Biochemist: The target is an IPExxxVDY family protein from Sporocytophaga, and the binder is an 82-residue minibinder.

Target sequence: MKTTKLVVDYEYDFEFFAIISSVKAHKLAWSINKVLSINLCKQEDIKLDFIKDWKLVITNYIYEKEYSVFRLLKNRSCESENLPKPFLVPELKEYDYFIHMSGEVMLFETAELFEKLKELQIVQYVKKIEVNKLKSKENLIF

Starting binder: NEEEEIEELVEEYLEDEIAELIGELFYNNISSEDMIEFLEEIISNDSLSDEEIQQDIISALQVYFGKDSDEIVEKIREQIAQ

Structure prediction before any mutation:
Amino acid sequence: MKTTKLVVDYEYDFEFFAIISSVKAHKLAWSINKVLSINLCKQEDIKLDFIKDWKLVITNYIYEKEYSVFRLLKNRSCESENLPKPFLVPELKEYDYFIHMSGEVMLFETAELFEKLKELQIVQYVKKIEVNKLKSKENLIF
Amino acid sequence: NEEEEIEELVEEYLEDEIAELIGELFYNNISSEDMIEFLEEIISNDSLSDEEIQQDIISALQVYFGKDSDEIVEKIREQIAQ
């Protein structure tokens, strides 16, 4: 009774946003905390293993509530000098960071999130991403 | 040296014991140059009250060190509550 198509469809129940910002991850996380009144905290790096024995080590900040999870993720992997594709989402390599919102309740509506993020001088650009169109969407299942 | 520099940055706002623990946390994690710069930006904001600066130090520790800062954060919150 299991189908591969059905499982894949349910794995993408999150909202995803891409950010251009030249600041370091901790400064962006701190600034997001202030403007959204949340408490992103650094968590252990997300490690992804790929075919050909290369892996990604992704900086990860999390704010977790009972029904909602909000993450800030860095696109470029730590320890990336020898990696062929050193990005969490290589087709979005021009973006520095991602917001990943999941859970039974989304912590913010898209319009509210954009309004608040655009207040930050360090955020140059923010875009909502259609996850189903990404080649790398399987990298975003945590 | 970096441990001592971090202690000096925060000791105006935090008890000596807490400042020493923050310095030790930075020393043990080796990547402190970015955080020293970050703490300088926070502390130099003359428009904030002492408590607001103390809360910003908590937030900075959490975003940089995560759970490794939990004990220190608890001690800062106890100081603020006094």
């Amino acid at each position: 009774m299991k189908t591969t198509k059905l499982v894949v469809d349910y794995e993408y129940d999150f909202e995803f946003f891409a950010i251009i910002s030249s600041v370091k991850a901790h400064k962006l996380a701190w600034s997001i905390n202030k403007v959204l009144s949340i408490n992103l905290c650094k968590q252990e790096d997300i490690k992804l293993d790929f075919i050909k024995d290369w892996k990604l080590v992704i900086t990860n900040y999390i704010y977790e509530k009972e029904y909602s999870v909000f993450r800030l993720l860095k696109n470029r992997s730590c320890e990336s000098e020898n990696l062929p594709k050193p990005f969490l989402v290589p087709e979005l390599k021009e973006y520095d960071y991602f917001i990943h919102m999941s859970g039974e309740v989304m912590l913010f509506e898209t319009a509210e999130l954009f309004e608040k993020l655009k207040e930050l001088q360090i955020v140059q650009y923010v875009k909502k991403i259609e996850v189903n169109k990404l080649k790398s969407k399987e990298n975003l299942i945590f | 040296n970096e441990e001592e520099e971090i202690e000096e940055l925060v000791e105006e706002y935090l008890e000596d014991e807490i400042a020493e623990l923050i310095g030790e946390l930075f020393y043990n994690n080796i990547s402190s140059e970015d955080m020293i710069e970050f703490l300088e930006e926070i502390i130099s904001n003359d428009s904030l009250s002492d408590e607001e600066i103390q809360q910003d130090i908590i937030s900075a520790l959490q975003v940089y060190f995560g759970k490794d800062s939990d004990e220190i954060v608890e001690k800062i919150r106890e100081q603020i509550a006094q």

The structures and the effects on binding are all computed, not measured, so experiments could tell a different story. In the first trial, Tyr64 on the binder's helix 4 becomes glutamate, Y64E. What happens?

Structural biologist: A large predicted gain, so Y64E joins the baseline. Tyr64 packs against the target's His26. Glu64 instead forms a salt bridge with target Lys42, and binder Met35 picks up packing on His26 while Val63 loses its own. A likely reason is charge: an acid suits a spot beside a lysine.

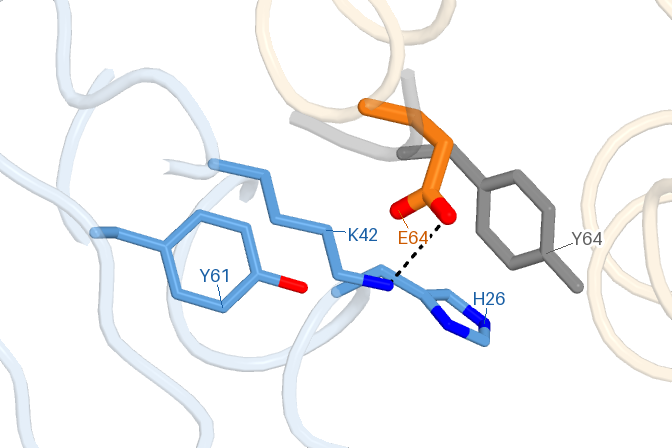
Close-up of Y64E, with the old side chain gray, the new one orange, and target residues His26, Lys42 and Tyr61 blue. Throughout, dashed lines are the polar contacts of just the one model drawn; the description keeps to bonds found in a majority of the models.

Biochemist: Next is helix 3, where Phe38 becomes methionine. How does F38M compare with the baseline?

Structural biologist: The modelled interaction gets much weaker, and the baseline keeps Phe38. The phenylalanine packs on target His26, Lys27 and Trp30; Met38 still reaches His26 and Trp30 but not Lys27. Elsewhere, binder Glu37 gains a salt bridge with target Lys24, and Met35 loses His26. These modest shifts don't account for so large a loss.

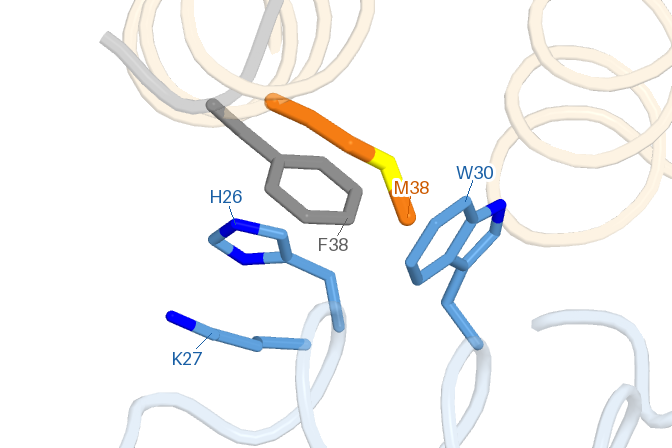
Close-up of F38M with target residues His26, Lys27 and Trp30.

Biochemist: The same position can take a branched side chain instead. What does F38L do?

Structural biologist: It brings a predicted loss, though a smaller one than methionine's, and Phe38 stays. Leu38 also keeps His26 and Trp30 and gives up Lys27. Binder Asp34 now packs on His26 and hydrogen-bonds to it through its backbone, yet the prediction still falls. Perhaps the smaller leucine fills this site less well in the present baseline.

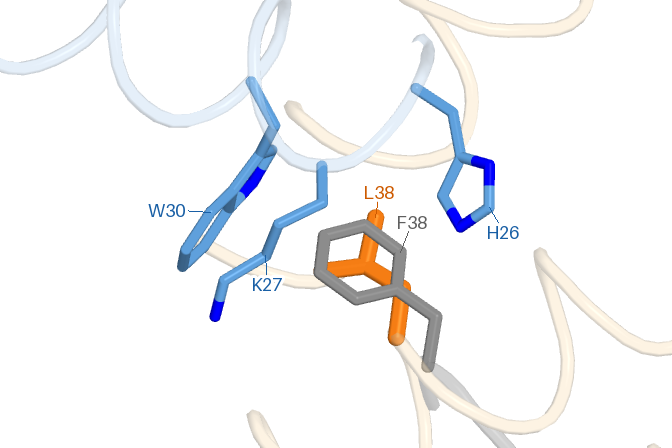
Close-up of F38L with target residues His26, Lys27 and Trp30.

Biochemist: One trial turns to Ile43, also on helix 3, and makes it aspartate: I43D.

Structural biologist: That is a large predicted loss, so Ile43 remains. Neither side chain has a steady contact with the target, so any effect must be indirect. With Asp43 in place, Phe38 loses Lys27 and Ile42 loses Trp30, while Val63 gains His26. Swapping a greasy residue for a charged one may disturb the binder itself, but the contacts can't settle that.

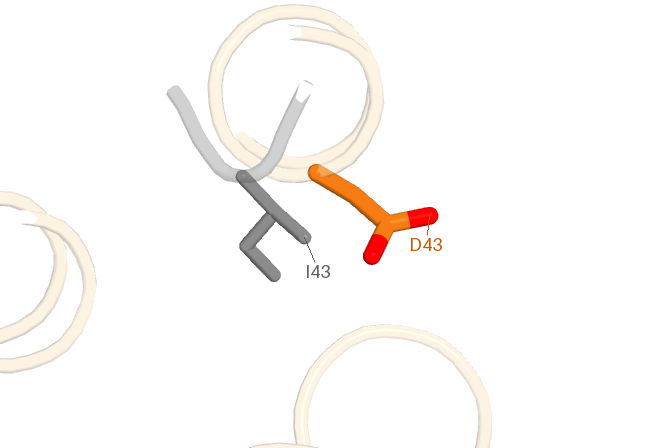
Close-up of I43D, with no target residue close enough to be drawn.

Biochemist: Back to position 64, now glutamate in the baseline. E64Q keeps nearly the same size but removes the charge. Does that matter?

Structural biologist: It does in the model: binding is predicted to be weaker, and Glu64 stays. The salt bridge with target Lys42 disappears, and Gln64 makes only faint contact with His26, Lys42 and Tyr61. Because the two side chains are so alike in size, the lost charge is the likeliest reason.

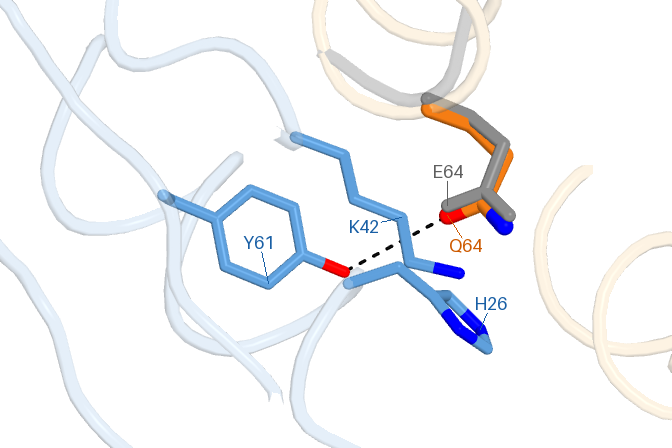
Close-up of E64Q with target residues His26, Lys42 and Tyr61.

Biochemist: A triple substitution on helix 3 follows, S31L + F38L + S44K. Where does it land?

Structural biologist: Below the baseline, with a predicted loss, so none of the three is kept. Leu38 holds all three of phenylalanine's partners here, His26, Lys27 and Trp30. Positions 31 and 44 have no steady target contact before or after. Binder Ser59 gains a hydrogen bond to Trp30, and Val63 loses Ala29. The trial can't say which substitution is responsible, though F38L alone also lowers the prediction in this baseline.

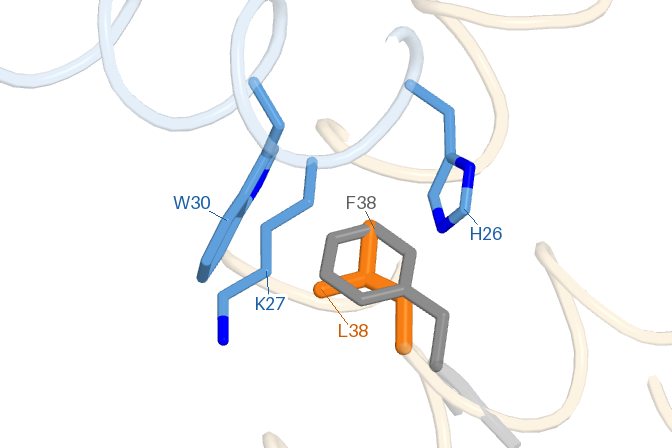
Close-up of F38L from the triple variant, with target residues His26, Lys27 and Trp30.

Biochemist: On helix 4, Asp56 becomes methionine, D56M. What is the effect?

Structural biologist: The predicted interaction weakens sharply, and Asp56 is retained. The aspartate packs on target Trp30 and forms a salt bridge with Lys34. Met56 still packs on Trp30 but has no charge to offer the lysine. Ile42 also loses Trp30, and Val63 loses Ala29. The missing charge pair is a reasonable explanation, perhaps along with those knock-on losses.

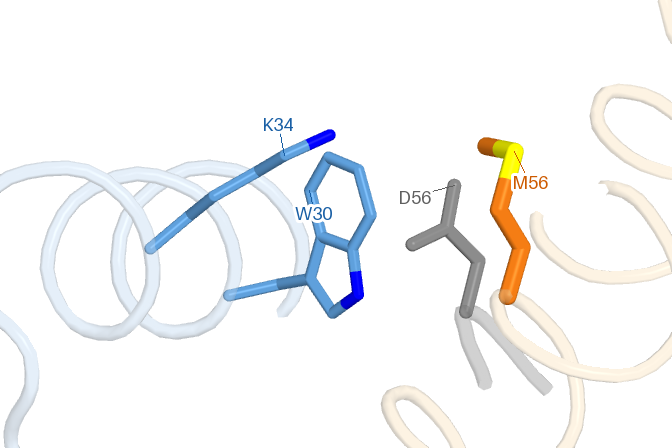
Close-up of D56M with target residues Trp30 and Lys34.

Biochemist: Position 64 comes up again, this time with a small hydrophobic residue: E64V.

Structural biologist: Another predicted loss, so the glutamate holds its place. Val64 gives up the salt bridge with Lys42 and only grazes His26 and Lys42. Ser59 gains a hydrogen bond to Trp30, which doesn't make up the difference. As with glutamine, the lost charge probably counts, and valine is too short to gain much packing in return.

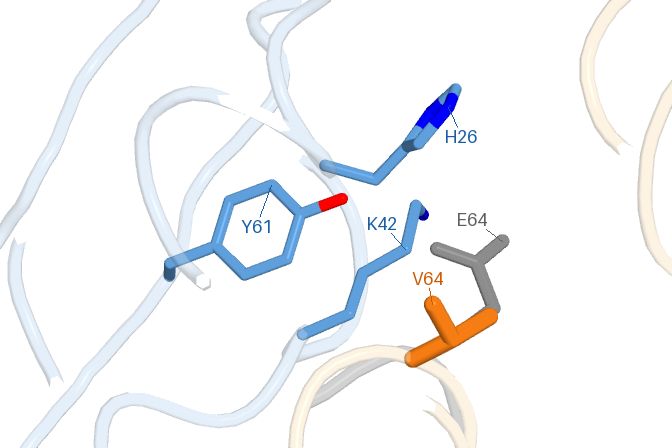
Close-up of E64V with target residues His26, Lys42 and Tyr61.

Biochemist: Now D34Q + I42N + A60K, two substitutions on helix 3 and one on helix 4.

Structural biologist: Together they cause a large predicted loss, and the baseline is unchanged. In it, Asp34 packs on and salt-bridges target Lys24, Ile42 packs on Trp30, and Ala60 lies lightly against Trp30. The variant can't be placed reliably on the target, so its new contacts can't be read. Losing an acid beside Lys24 may hurt, but the three effects can't be separated.

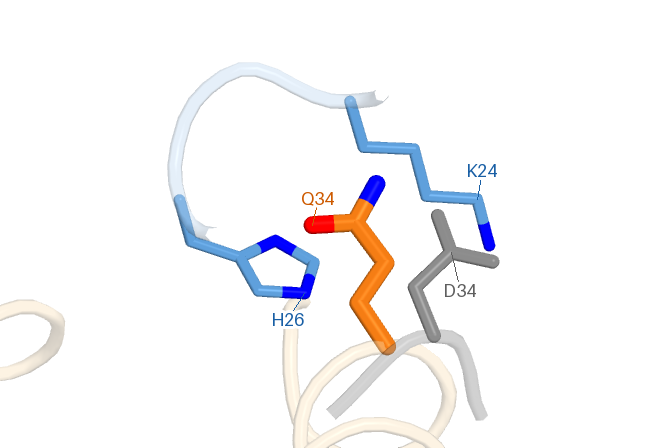
Close-up of D34Q from the triple variant, with target residues Lys24 and His26.

Biochemist: Val63 sits on helix 4. What if it becomes histidine, V63H?

Structural biologist: The model predicts a much weaker interaction, so Val63 stays. It packs on target Ala29, Trp30 and Tyr61, and its backbone hydrogen-bonds to the backbone of Lys42. With His63 there is no dependable placement to compare. A larger, more polar ring probably suits this greasy contact poorly.

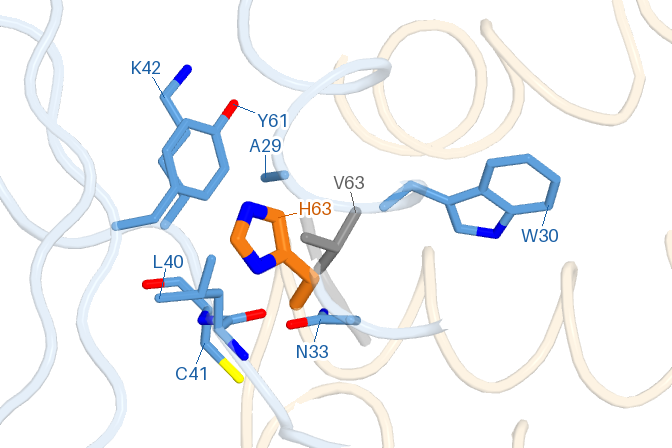
Close-up of V63H, laid onto the earlier design's pose, with target residues Ala29, Trp30, Asn33, Leu40, Cys41, Lys42 and Tyr61.

Biochemist: Another triple: I42S on helix 3, E64L on helix 4 and I76V on helix 5.

Structural biologist: This one gives a large predicted gain, and all three substitutions enter the baseline. Ser42 still packs on Trp30. Leu64 trades the Lys42 salt bridge for packing on His26, and position 76 has no steady target contact either way. Asp34 now packs on and hydrogen-bonds to His26, and Glu41 packs on Trp30. Met35 loses His26, and Val63 loses its backbone hydrogen bond to Lys42. Leucine's extra reach over valine may help at 64, but the credit can't be divided from this trial.

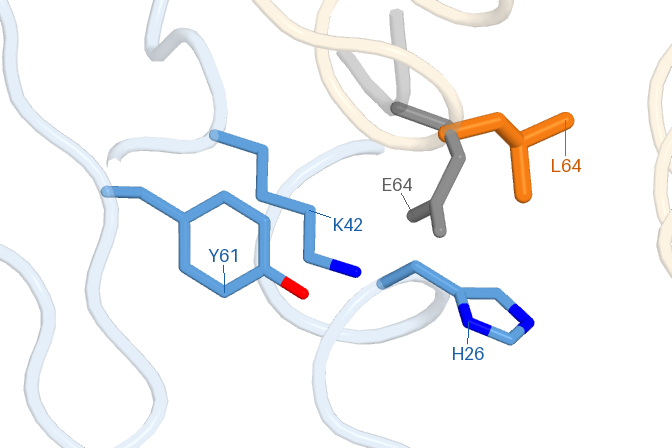
Close-up of E64L from the triple variant, with target residues His26, Lys42 and Tyr61.

Biochemist: F38L is now tried again, on this new baseline. Is the answer the same?

Structural biologist: No, this time it is a predicted gain, and Leu38 is carried forward. The direct change looks familiar: His26 and Trp30 are kept, Lys27 is lost. Asp34 also loses its hydrogen bond to His26. The contacts therefore don't explain the improvement. What differs is the surroundings, with Ser42, Leu64 and Val76 now present, so the best residue at 38 appears to depend on its neighbors.

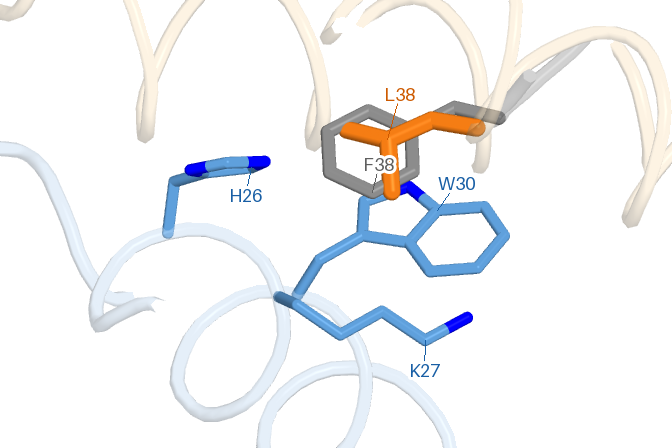
Close-up of F38L in the newer baseline, with target residues His26, Lys27 and Trp30.

Biochemist: Three more substitutions on helix 3: D34P + L38P + E41K.

Structural biologist: The prediction drops a long way, and all three are rejected. Asp34 and Glu41 lose their salt bridges with target Lys24 and Lys27. Pro34 just brushes His26, Pro38 packs on Lys27 and Trp30, and Lys41 has no steady contact. Met35 gains His26 and Trp30. Prolines tend to disrupt helices, and Lys41 puts a positive charge where an acid paired with a lysine; either could contribute.

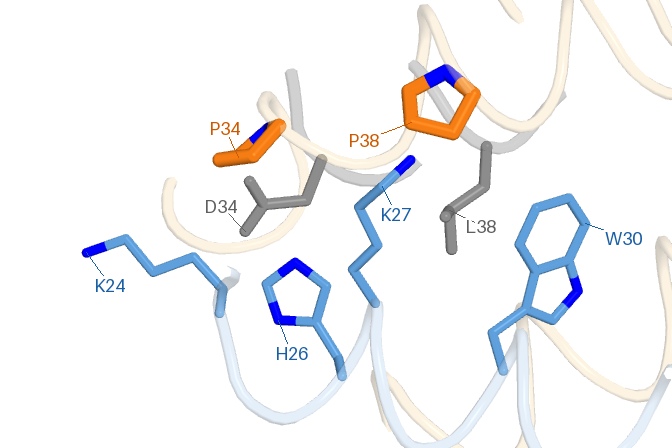
Close-up of L38P and D34P with target residues Lys24, His26, Lys27 and Trp30.

Biochemist: L64E puts the glutamate back at position 64, alone. What does that show?

Structural biologist: A large predicted loss, so Leu64 stays. It packs on target His26, whereas the variant has no trustworthy placement. This isolates position 64: in the present baseline leucine is favored over glutamate, although glutamate beat tyrosine, glutamine and valine earlier. Packing on His26 may now be worth more than a charge near Lys42.

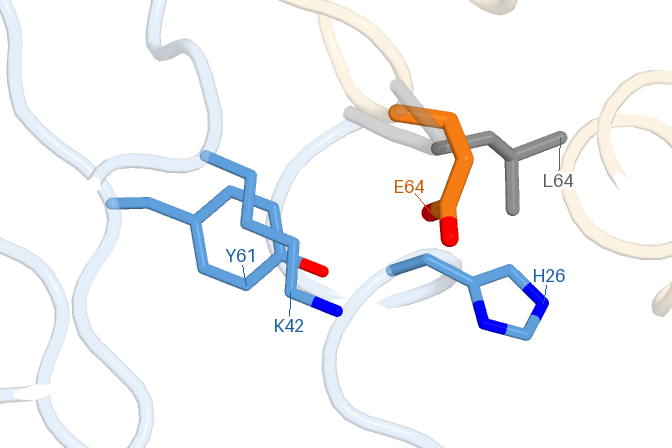
Close-up of L64E with target residues His26, Lys42 and Tyr61.

Biochemist: Next, L38M + S42Q on helix 3 with V63A on helix 4.

Structural biologist: The modelled interaction is far weaker, and the baseline stands. Leu38 packs on His26 and Trp30, Ser42 on Trp30, and Val63 on His26, Ala29, Trp30 and Tyr61. None of the replacements is placed with confidence. Alanine is smaller than valine and would probably fill less of that site, but no single substitution can be blamed.

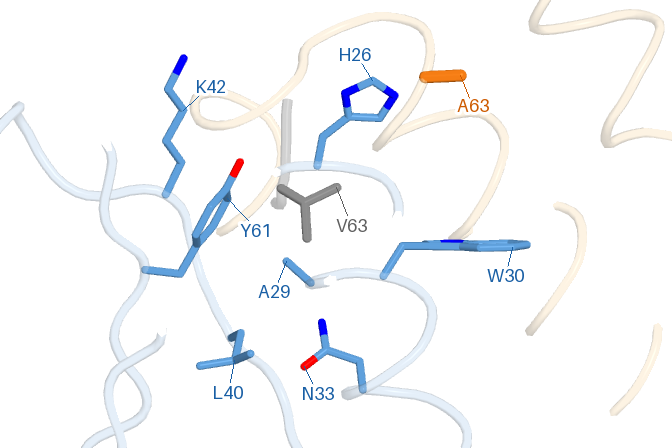
Close-up of V63A from the triple variant, laid onto the earlier design's pose, with target residues His26, Ala29, Trp30, Asn33, Leu40, Lys42 and Tyr61.

Biochemist: And the opposite direction in size, all on helix 4: S59M + Q62W + V63W?

Structural biologist: Also a large predicted loss, with nothing carried forward. In the baseline, Ser59 hydrogen-bonds to target Asn33, Gln62 packs on Cys41 and pairs backbone to backbone with Lys42, and Val63 has its four packing partners. No reliable pose emerges for the variant. Three bulkier side chains may simply crowd the interface, though their shares are unknown.

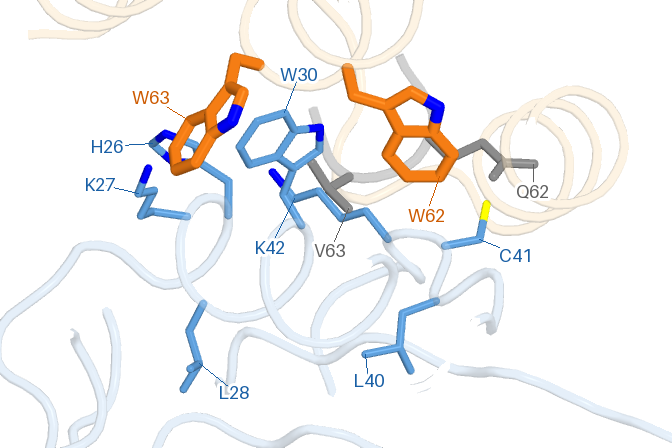
Close-up of V63W and Q62W, laid onto the earlier design's pose, with target residues His26, Lys27, Leu28, Trp30, Leu40, Cys41 and Lys42.

Biochemist: V63I adds just one carbon to Val63. Is that tolerated?

Structural biologist: Not according to the model, which shows a large loss; valine remains. Ile63 keeps His26, Ala29 and Trp30 but loses Tyr61. Glu41 and Ser42 stop packing on Trp30, and Asp56 loses its backbone hydrogen bond to Trp30. Glu37 gains a hydrogen bond to His26, and Ser59 packs on Trp30. The site seems tight enough that slight extra bulk shifts its neighbors.

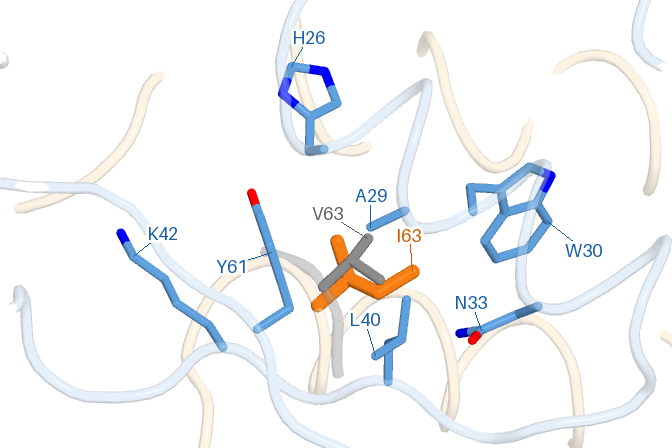
Close-up of V63I with target residues His26, Ala29, Trp30, Asn33, Leu40, Lys42 and Tyr61.

Biochemist: Gly66 lies in the loop after helix 4. What does G66A do?

Structural biologist: It produces a large predicted loss, so Gly66 is kept. The glycine only lightly touches target Cys41 and Lys42, and the variant has no dependable pose. Little room for a side chain, or a need for glycine's flexibility, could be the cause; the contacts don't decide.

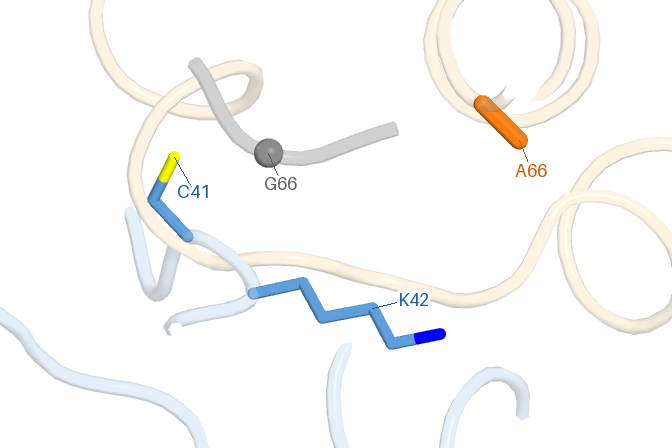
Close-up of G66A, laid onto the earlier design's pose, with target residues Cys41 and Lys42.

Biochemist: So which design finishes as the best?

Structural biologist: The one reached with F38L in the newer baseline. It carries F38L + I42S + Y64L + I76V relative to the start, with a large predicted gain overall.

Final binder: NEEEEIEELVEEYLEDEIAELIGELFYNNISSEDMIELLEESISNDSLSDEEIQQDIISALQVLFGKDSDEIVEKVREQIAQ

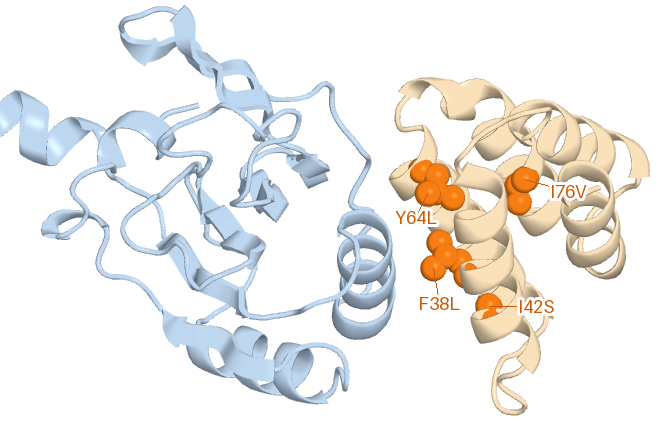
The whole final complex, target pale blue and binder pale orange, with side chains that differ from the start as orange spheres.

Biochemist: What does this target want from a binder?

Structural biologist: The predictions favor a compact greasy center around target His26, Ala29, Trp30 and Tyr61, ringed by acids facing its lysines. Valine at 63 is the firmest preference: histidine and isoleucine each fail alone, and alanine and tryptophan fail in combinations. Position 64 favors leucine in the final setting, while glutamate was better than tyrosine, glutamine or valine in the earlier one. Position 38 needs a hydrophobic side chain, with phenylalanine or leucine preferred according to the surroundings; methionine does poorly.

Keep Asp56 for Lys34. Asp34 and Glu41 look useful opposite Lys24 and Lys27, though they were only changed alongside other residues. Serine at 42 fits the best design, but its own contribution is untested, as is that of Val76. Avoid a charge at Ile43 and a side chain at Gly66, even though neither makes much contact. Above all, retest a substitution when its neighbors change, as F38L shows.